# Reshaping a minibinder against ribosomal protein uL23

The binder covered a patch of large ribosomal subunit protein uL23, from unclassified Gammaproteobacteria, where two helical stretches and neighboring strands presented hydrophobic side chains among lysines and glutamates.

Target sequence: MRKEKLYKVLLEPHVSEKANKSMVNERQYAFKVDKNANKSDVKTAVEKMFNVNVKSVNICNFKGGNLTRQGKAVGKRASWKKAYIILTSGQEINLA

Starting minibinder, 87 residues: SAEGERRVRRFIREAERNKARMLRNPPSAAEARREIRRAKRIYDENLDLSDEDLRFILQYILFLRAQLRRARAREARERGGGGAANQ

Modelled complex:
Amino acid sequence: MRKEKLYKVLLEPHVSEKANKSMVNERQYAFKVDKNANKSDVKTAVEKMFNVNVKSVNICNFKGGNLTRQGKAVGKRASWKKAYIILTSGQEINLA
Amino acid sequence: SAEGERRVRRFIREAERNKARMLRNPPSAAEARREIRRAKRIYDENLDLSDEDLRFILQYILFLRAQLRRARAREARERGGGGAANQ
């Protein structure tokens, strides 16, 4: 049984001070995910990676764009996909 | 297989030590990339990973990606900033 390459789906956790407070009260977590991942891919990866049950997944797409500093192009912002995950009751993910 | 199991056990022990070391002394981008490749190889070559080992390896890869991102940013600043390499 070849397991799917789950490391290709979840790329980075997205942790901020505001997200941290929401995680305690709402069991909501955010991850940067592969641009081609769908809700099912994300649910499977999170459940396997953290041994949790996912109640819902919401996906946001972010377009890439040019980065400028003082009117000068200094780079390029890549497009990327963010997933918001809500766990079933009584569960949490340790991201530290 | 018994050979595969021994390889996984050795890898996990090494990875636990590497994680602790990297938290104290952040790795270079090259070191992080090499360790990511090594971790992916262990995942890909061992089809019968236990759930515990699978979770560890996947979380280790996630940790290493964060280290790689930080290392790239740090190294770009050391080269004189502004023109950080895209990668």

The binder's second helix faced target Glu4, Lys5 and Tyr7, while its third ran from target Lys48–Asn51 past Tyr7 to Leu10–Pro13. All structures and binding outcomes here were computed, not measured. Each candidate carried swaps in the template, the best binder up to that point.

## Aspartate 44 to alanine, leucine 47 to alanine, arginine 55 to asparagine, arginine 69 to methionine

Next to the template, this candidate was predicted to bind far worse. It gave up salt bridges from Asp44 to target Lys5 and from Arg69 to target Glu12, along with Arg55's packing against target Met49 and Asn51. No reliable complex emerged, and no single swap could be blamed.

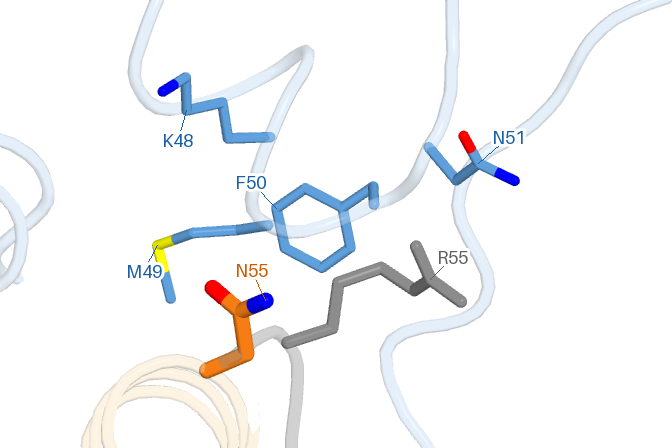
Arginine 55 to asparagine near target Lys48–Asn51, with the old side chain gray, the new one orange and target residues blue. Only one of the repeated predictions is pictured each time, with dashes for its possible hydrogen bonds; the description keeps to bonds found in a majority of the models.

## Tyrosine 43 to asparagine, aspartate 44 to asparagine, leucine 54 to methionine, arginine 55 to tyrosine

This candidate's modelled binding was much weaker than the template's. Binder Tyr43 and Asp44 had held target Tyr7, while binder Leu54 and Arg55 had rested on target Lys48 and Met49, respectively. With both helices altered, the binder could not be placed confidently.

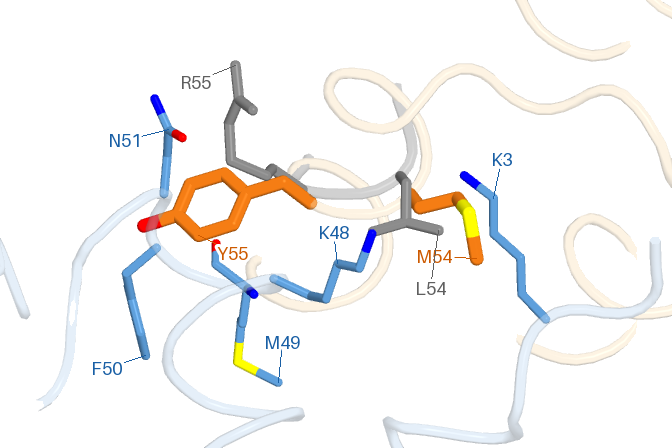
Arginine 55 to tyrosine and leucine 54 to methionine, overlaid on the earlier pose near target Lys3 and Lys48–Asn51.

## Aspartate 44 to threonine

The binder with this swap was a weaker predicted hit than the template. On the second helix, Asp44 had paired with target Lys5 and hydrogen-bonded to target Tyr7. Short, uncharged threonine only grazed that tyrosine, probably too little to replace those bonds.

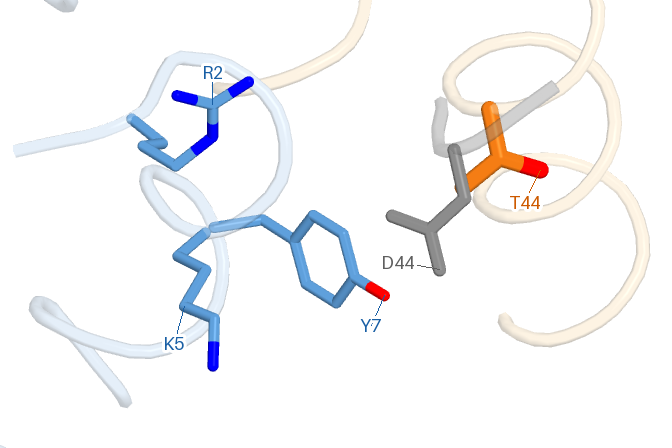
Aspartate 44 to threonine beside target Arg2, Lys5 and Tyr7.

## Arginine 55 to tyrosine

For predicted binding, this third-helix swap was very harmful. Arg55 had lain against target Met49 and Asn51. A rigid ring may not follow that surface as flexible arginine can, though no dependable pose was available to confirm this.

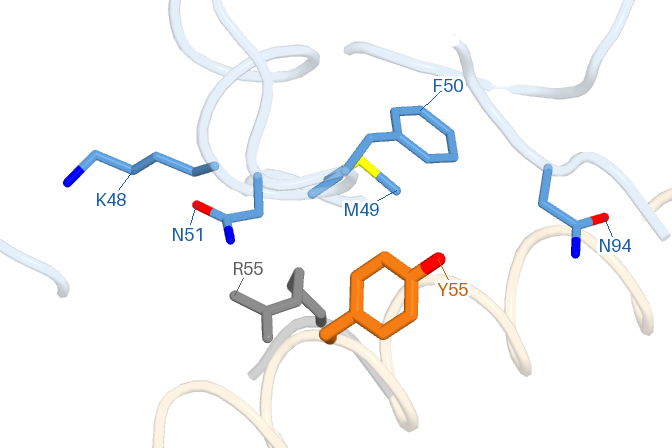
Arginine 55 to tyrosine near target Lys48–Asn51 and Asn94.

## Arginine 55 to threonine

Computed affinity fell far below the template's following this swap, and the binder's placement became uncertain. Threonine presumably lacked the reach to cover target Met49 and Asn51. Together with the tyrosine result, this suggested a need for length and flexibility, or perhaps positive charge.

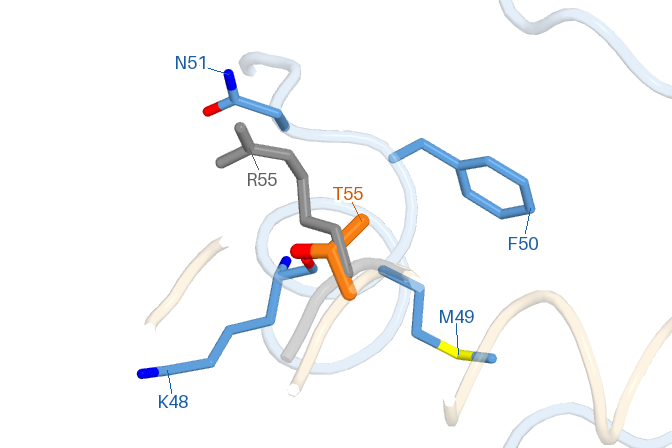
Arginine 55 to threonine near target Lys48–Asn51.

## Tyrosine 43 to glutamine

Compared with the template, this candidate was expected to bind much worse. Binder Tyr43 had packed against target Lys5 and Tyr7 and hydrogen-bonded to the backbone of target Glu4. Glutamine can form hydrogen bonds but lacks a broad ring, which may be why no convincing complex appeared.

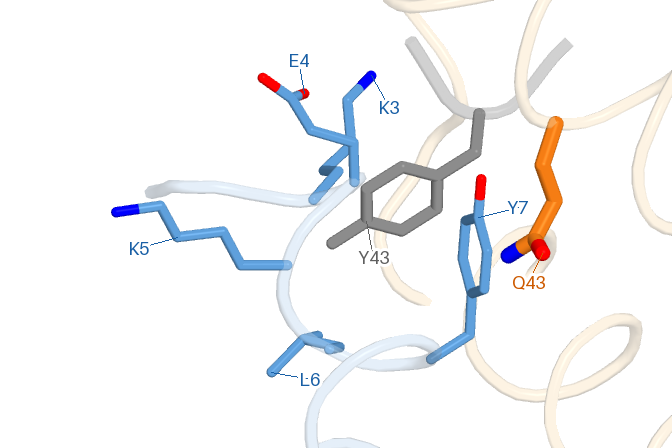
Tyrosine 43 to glutamine beside target Lys3–Tyr7.

## Aspartate 44 to glutamine

Modelled binding with glutamine here was weaker than the template's. A neutral amide could not reproduce Asp44's salt bridge to target Lys5, and the pose was too uncertain to show whether anything replaced it.

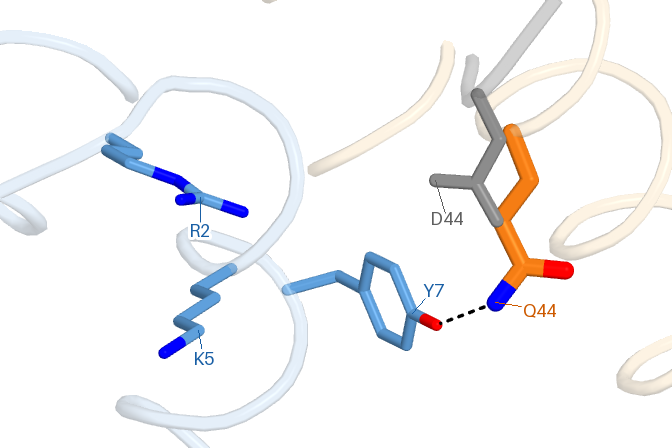
Aspartate 44 to glutamine beside target Arg2, Lys5 and Tyr7.

## Arginine 7 to alanine

This candidate was predicted to be a hit comparable to the template. Binder position 7 lay on the first helix, where neither side chain made lasting contact with the target. The swap was not kept.

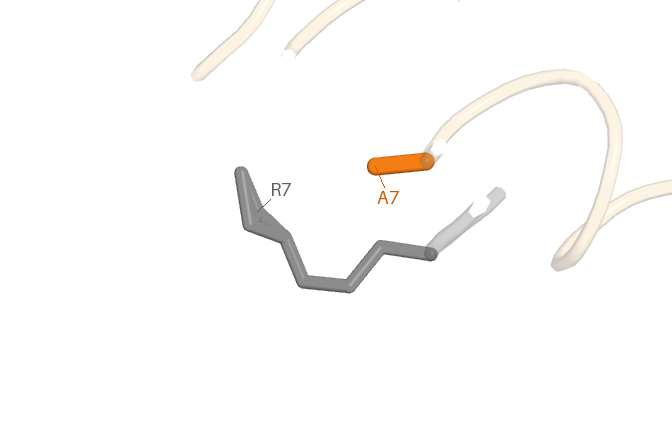
Arginine 7 to alanine, with no target residue near enough to draw.

## Aspartate 44 to methionine

For computed binding, this swap was inconsequential. Met44 gave up aspartate's polar bonds but packed against target Glu4 and Tyr7. Binder Tyr43 moved its hydrogen bond from the backbone of target Glu4 to that of Lys3, and binder Ile61 lost contact with target Tyr7. The new packing apparently offset the losses, and the template stayed unchanged.

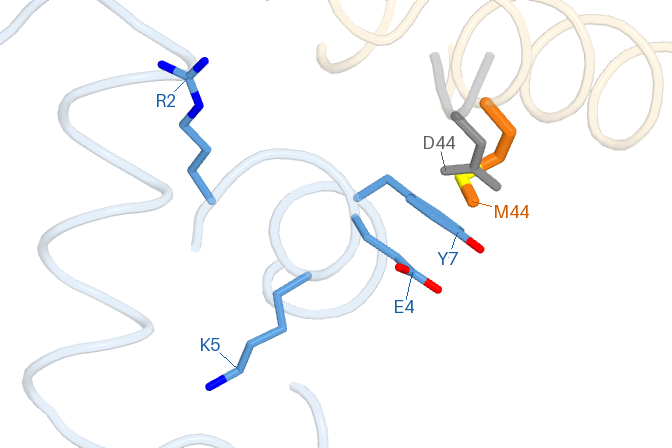
Aspartate 44 to methionine among target Arg2, Glu4, Lys5 and Tyr7.

## Aspartate 44 to proline

Predicted affinity dropped sharply from the template's with proline here, and no trustworthy pose remained. Besides removing the bonds to target Lys5 and Tyr7, proline lacks a backbone amide hydrogen and may have distorted the binder's second helix.

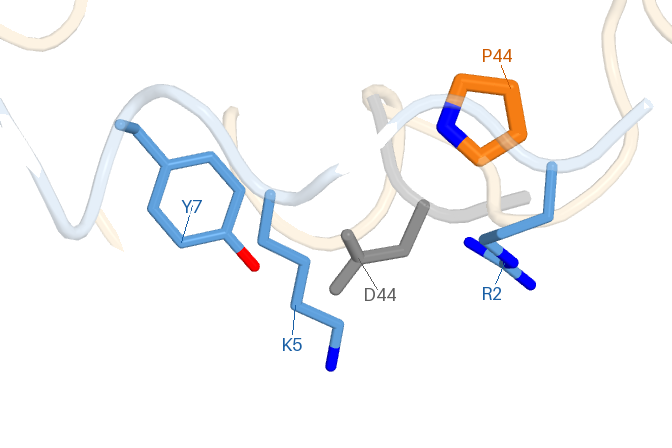
Aspartate 44 to proline, overlaid on the earlier pose near target Arg2, Lys5 and Tyr7.

## Leucine 49 to glutamine

This candidate was modelled to bind about as well as the template. In the binder's loop, Leu49 had no regular partner, and glutamine merely brushed target Lys3. Binder Arg55 gained a hydrogen bond to the backbone of target Lys48, while Tyr43 lost its bond to target Glu4. The swap was set aside.

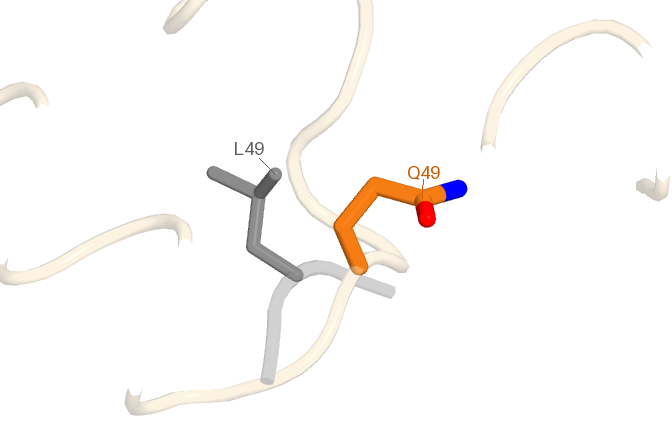
Leucine 49 to glutamine, with no target residue within drawing range.

## Leucine 54 to aspartate, arginine 55 to histidine, glutamine 59 to leucine, leucine 62 to glutamate

The binder with these third-helix swaps was a far weaker predicted hit than the template. Gln59 had hydrogen-bonded to the backbone of target Met49, and Leu62 had covered target Leu11, Glu12 and Pro13. Placing acids on a packing face was plausibly costly, but the pose was unresolved and the four effects inseparable.

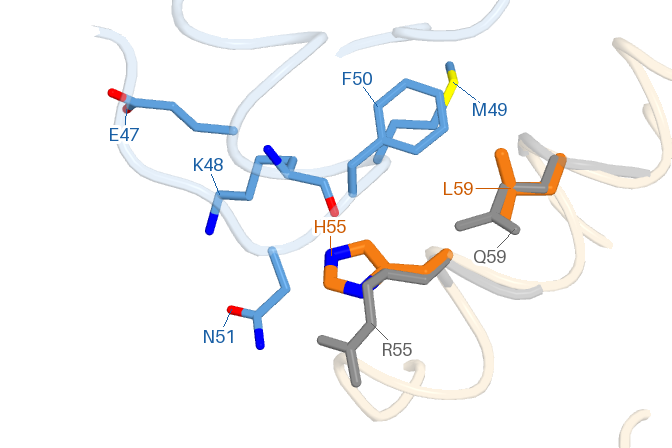
Arginine 55 to histidine and glutamine 59 to leucine, overlaid on the earlier pose near target Glu47–Asn51.

## Arginine 65 to asparagine

For predicted binding, this third-helix swap was beneficial. Arg65 had hydrogen-bonded to the backbone of target Tyr7 and Leu10 and leaned on Leu11. Asn65 instead bonded to the backbone of target Leu11. A short amide may meet that strand while giving up less freedom of motion, although the contacts alone did not explain the gain. This candidate became the template.

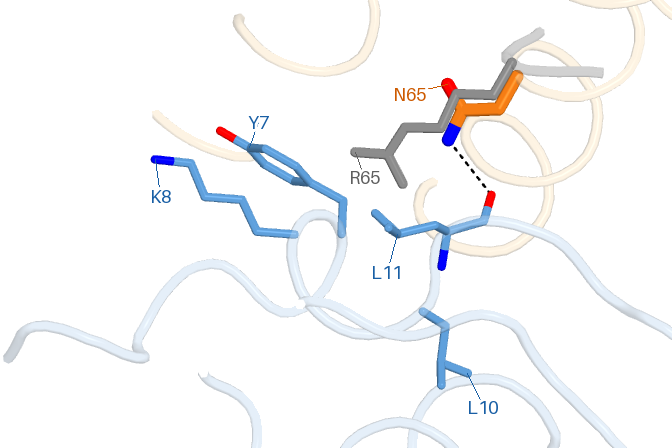
Arginine 65 to asparagine near target Tyr7, Lys8, Leu10 and Leu11.

## Leucine 47 to aspartate

Computed affinity rose above the new template's following this loop swap. Leu47 had made no persistent contact, whereas Asp47 formed a salt bridge with target Lys3. The negative charge seemingly put an idle position to work, and Asp47 joined Asn65 in the template.

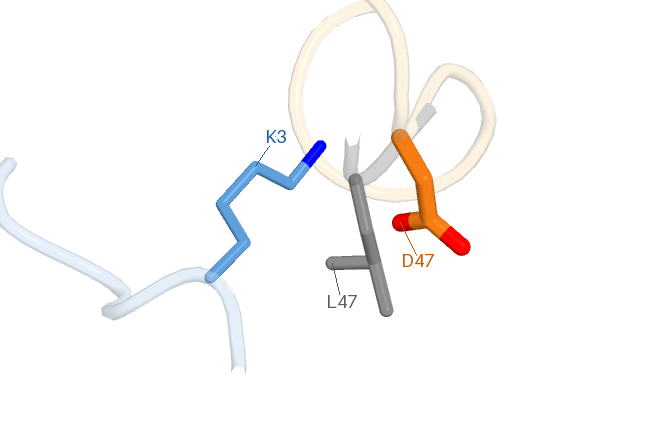
Leucine 47 to aspartate beside target Lys3.

## Glutamate 16 to arginine, aspartate 44 to phenylalanine, phenylalanine 56 to tyrosine, phenylalanine 63 to tryptophan

Next to the template, this candidate was predicted to bind better. Phe44 traded aspartate's polar bonds for packing against target Glu4 and Tyr7, and binder Tyr43 shifted its hydrogen bond to the backbone of target Lys3, much as with Met44. Binder positions 16, 56 and 63 had no sustained target contact before or after. They could still have acted through the fold, so Phe44 could not be credited alone. All four swaps were carried forward.

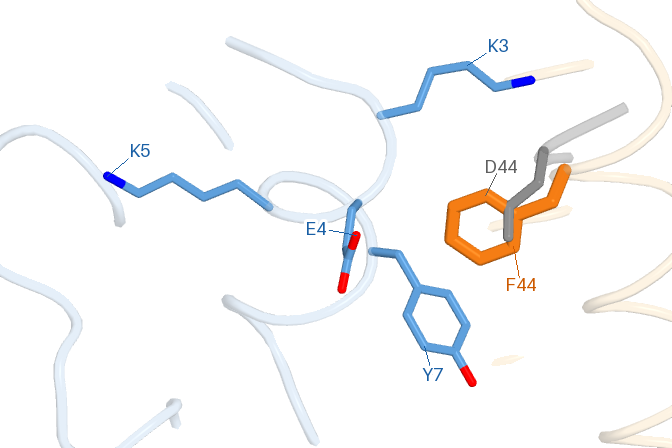
Aspartate 44 to phenylalanine among target Lys3, Glu4, Lys5 and Tyr7.

## Tyrosine 43 to aspartate

This candidate's modelled binding was far weaker than the template's. Tyr43 had hydrogen-bonded to target Lys3 and packed against it and target Tyr7. Aspartate held neither, and binder Asn46 also lost its backbone bond to that lysine. New packing by binder Leu54 on target Lys3 and binder Leu62 on target Phe50 did not compensate. As with glutamine, the missing ring was the likely cause.

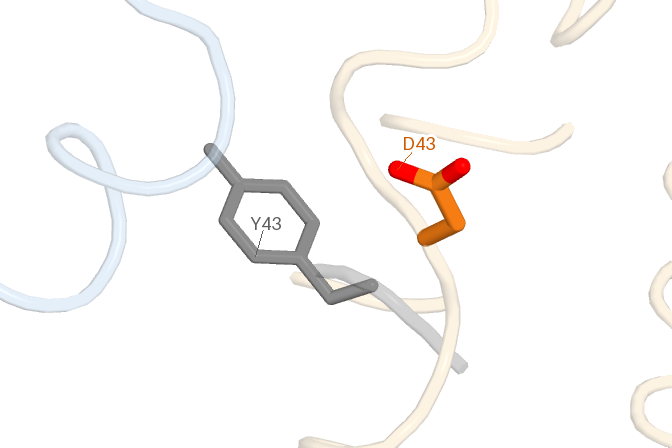
Tyrosine 43 to aspartate, with the old binder overlaid on the new pose and no target residue close enough to show.

## Glutamine 59 to leucine

The binder with this swap alone was a much weaker predicted hit than the template. Leucine packed against target Met49 and Phe50 but could not make glutamine's hydrogen bond to the Met49 backbone. Binder Arg55 also lost contact with target Phe50. The bond probably positioned this part of the third helix in a way that hydrophobic contact could not.

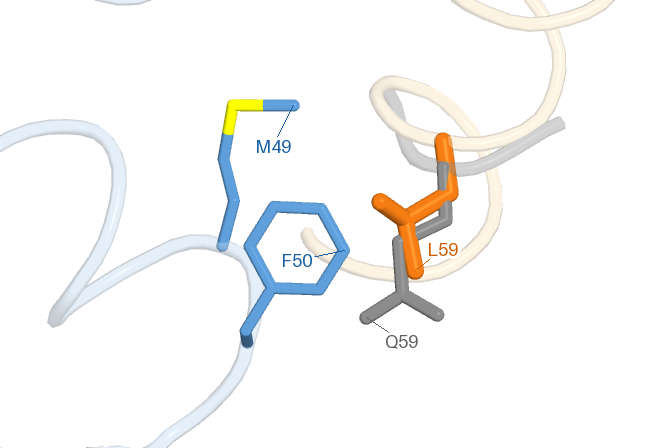
Glutamine 59 to leucine beside target Met49 and Phe50.

## Lysine 40 to arginine

For expected binding, this second-helix swap made little difference. Both long, positively charged side chains rested against target Tyr7, apparently doing the same job. The template kept Lys40.

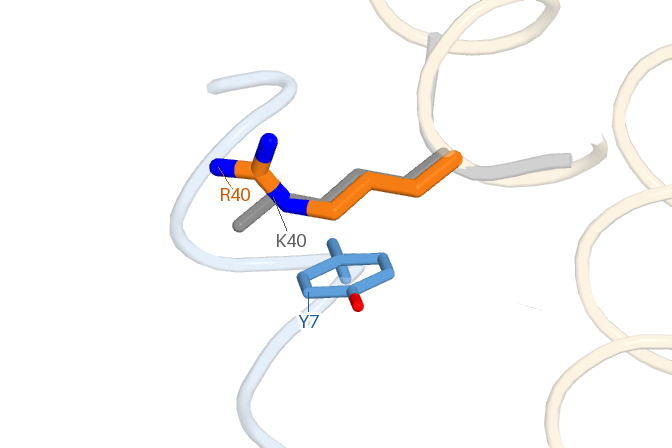
Lysine 40 to arginine beside target Tyr7.

## The resulting binder and its target

The best design overall combined arginine 65 to asparagine and leucine 47 to aspartate with the jointly introduced Arg16, Phe44, Tyr56 and Trp63. Its interface was modelled with confidence, and it was predicted to bind far better than the starting design.

Final sequence: SAEGERRVRRFIREARRNKARMLRNPPSAAEARREIRRAKRIYFENDDLSDEDLRYILQYILWLNAQLRRARAREARERGGGGAANQ

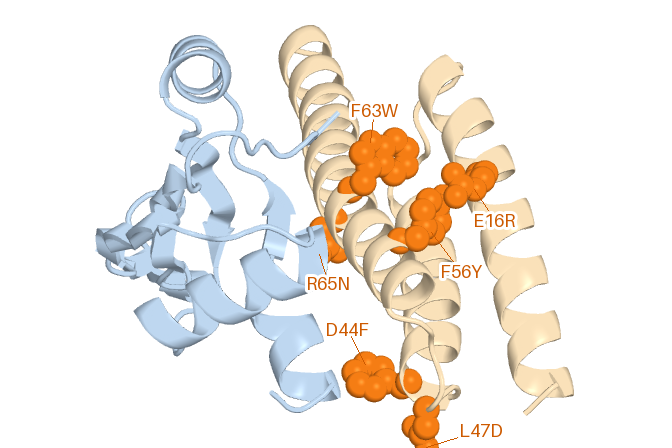
The final complex, with the target pale blue, the binder pale orange and side chains that differ from the start as orange spheres.

Around target Lys3 and Tyr7, the predictions favored a binder with tyrosine at 43, for packing and hydrogen bonding, and an acid at 47 to pair with the lysine. Binder position 44 accepted either a salt-bridging aspartate or a sizable hydrophobic side chain, and position 40 took lysine or arginine.

Along the third helix, they favored a long arginine at 55 over target Met49–Asn51, and amides that reached the target's backbone: glutamine at 59 and asparagine at 65. The best design also retained hydrophobic Leu58, Ile61 and Leu62, and Arg69 paired with target Glu12, although none was tested alone.

The predictions argued against losing the ring at binder position 43, placing threonine, glutamine or proline at 44, putting threonine or tyrosine at 55, and trading the hydrogen bond at 59 for hydrophobic packing.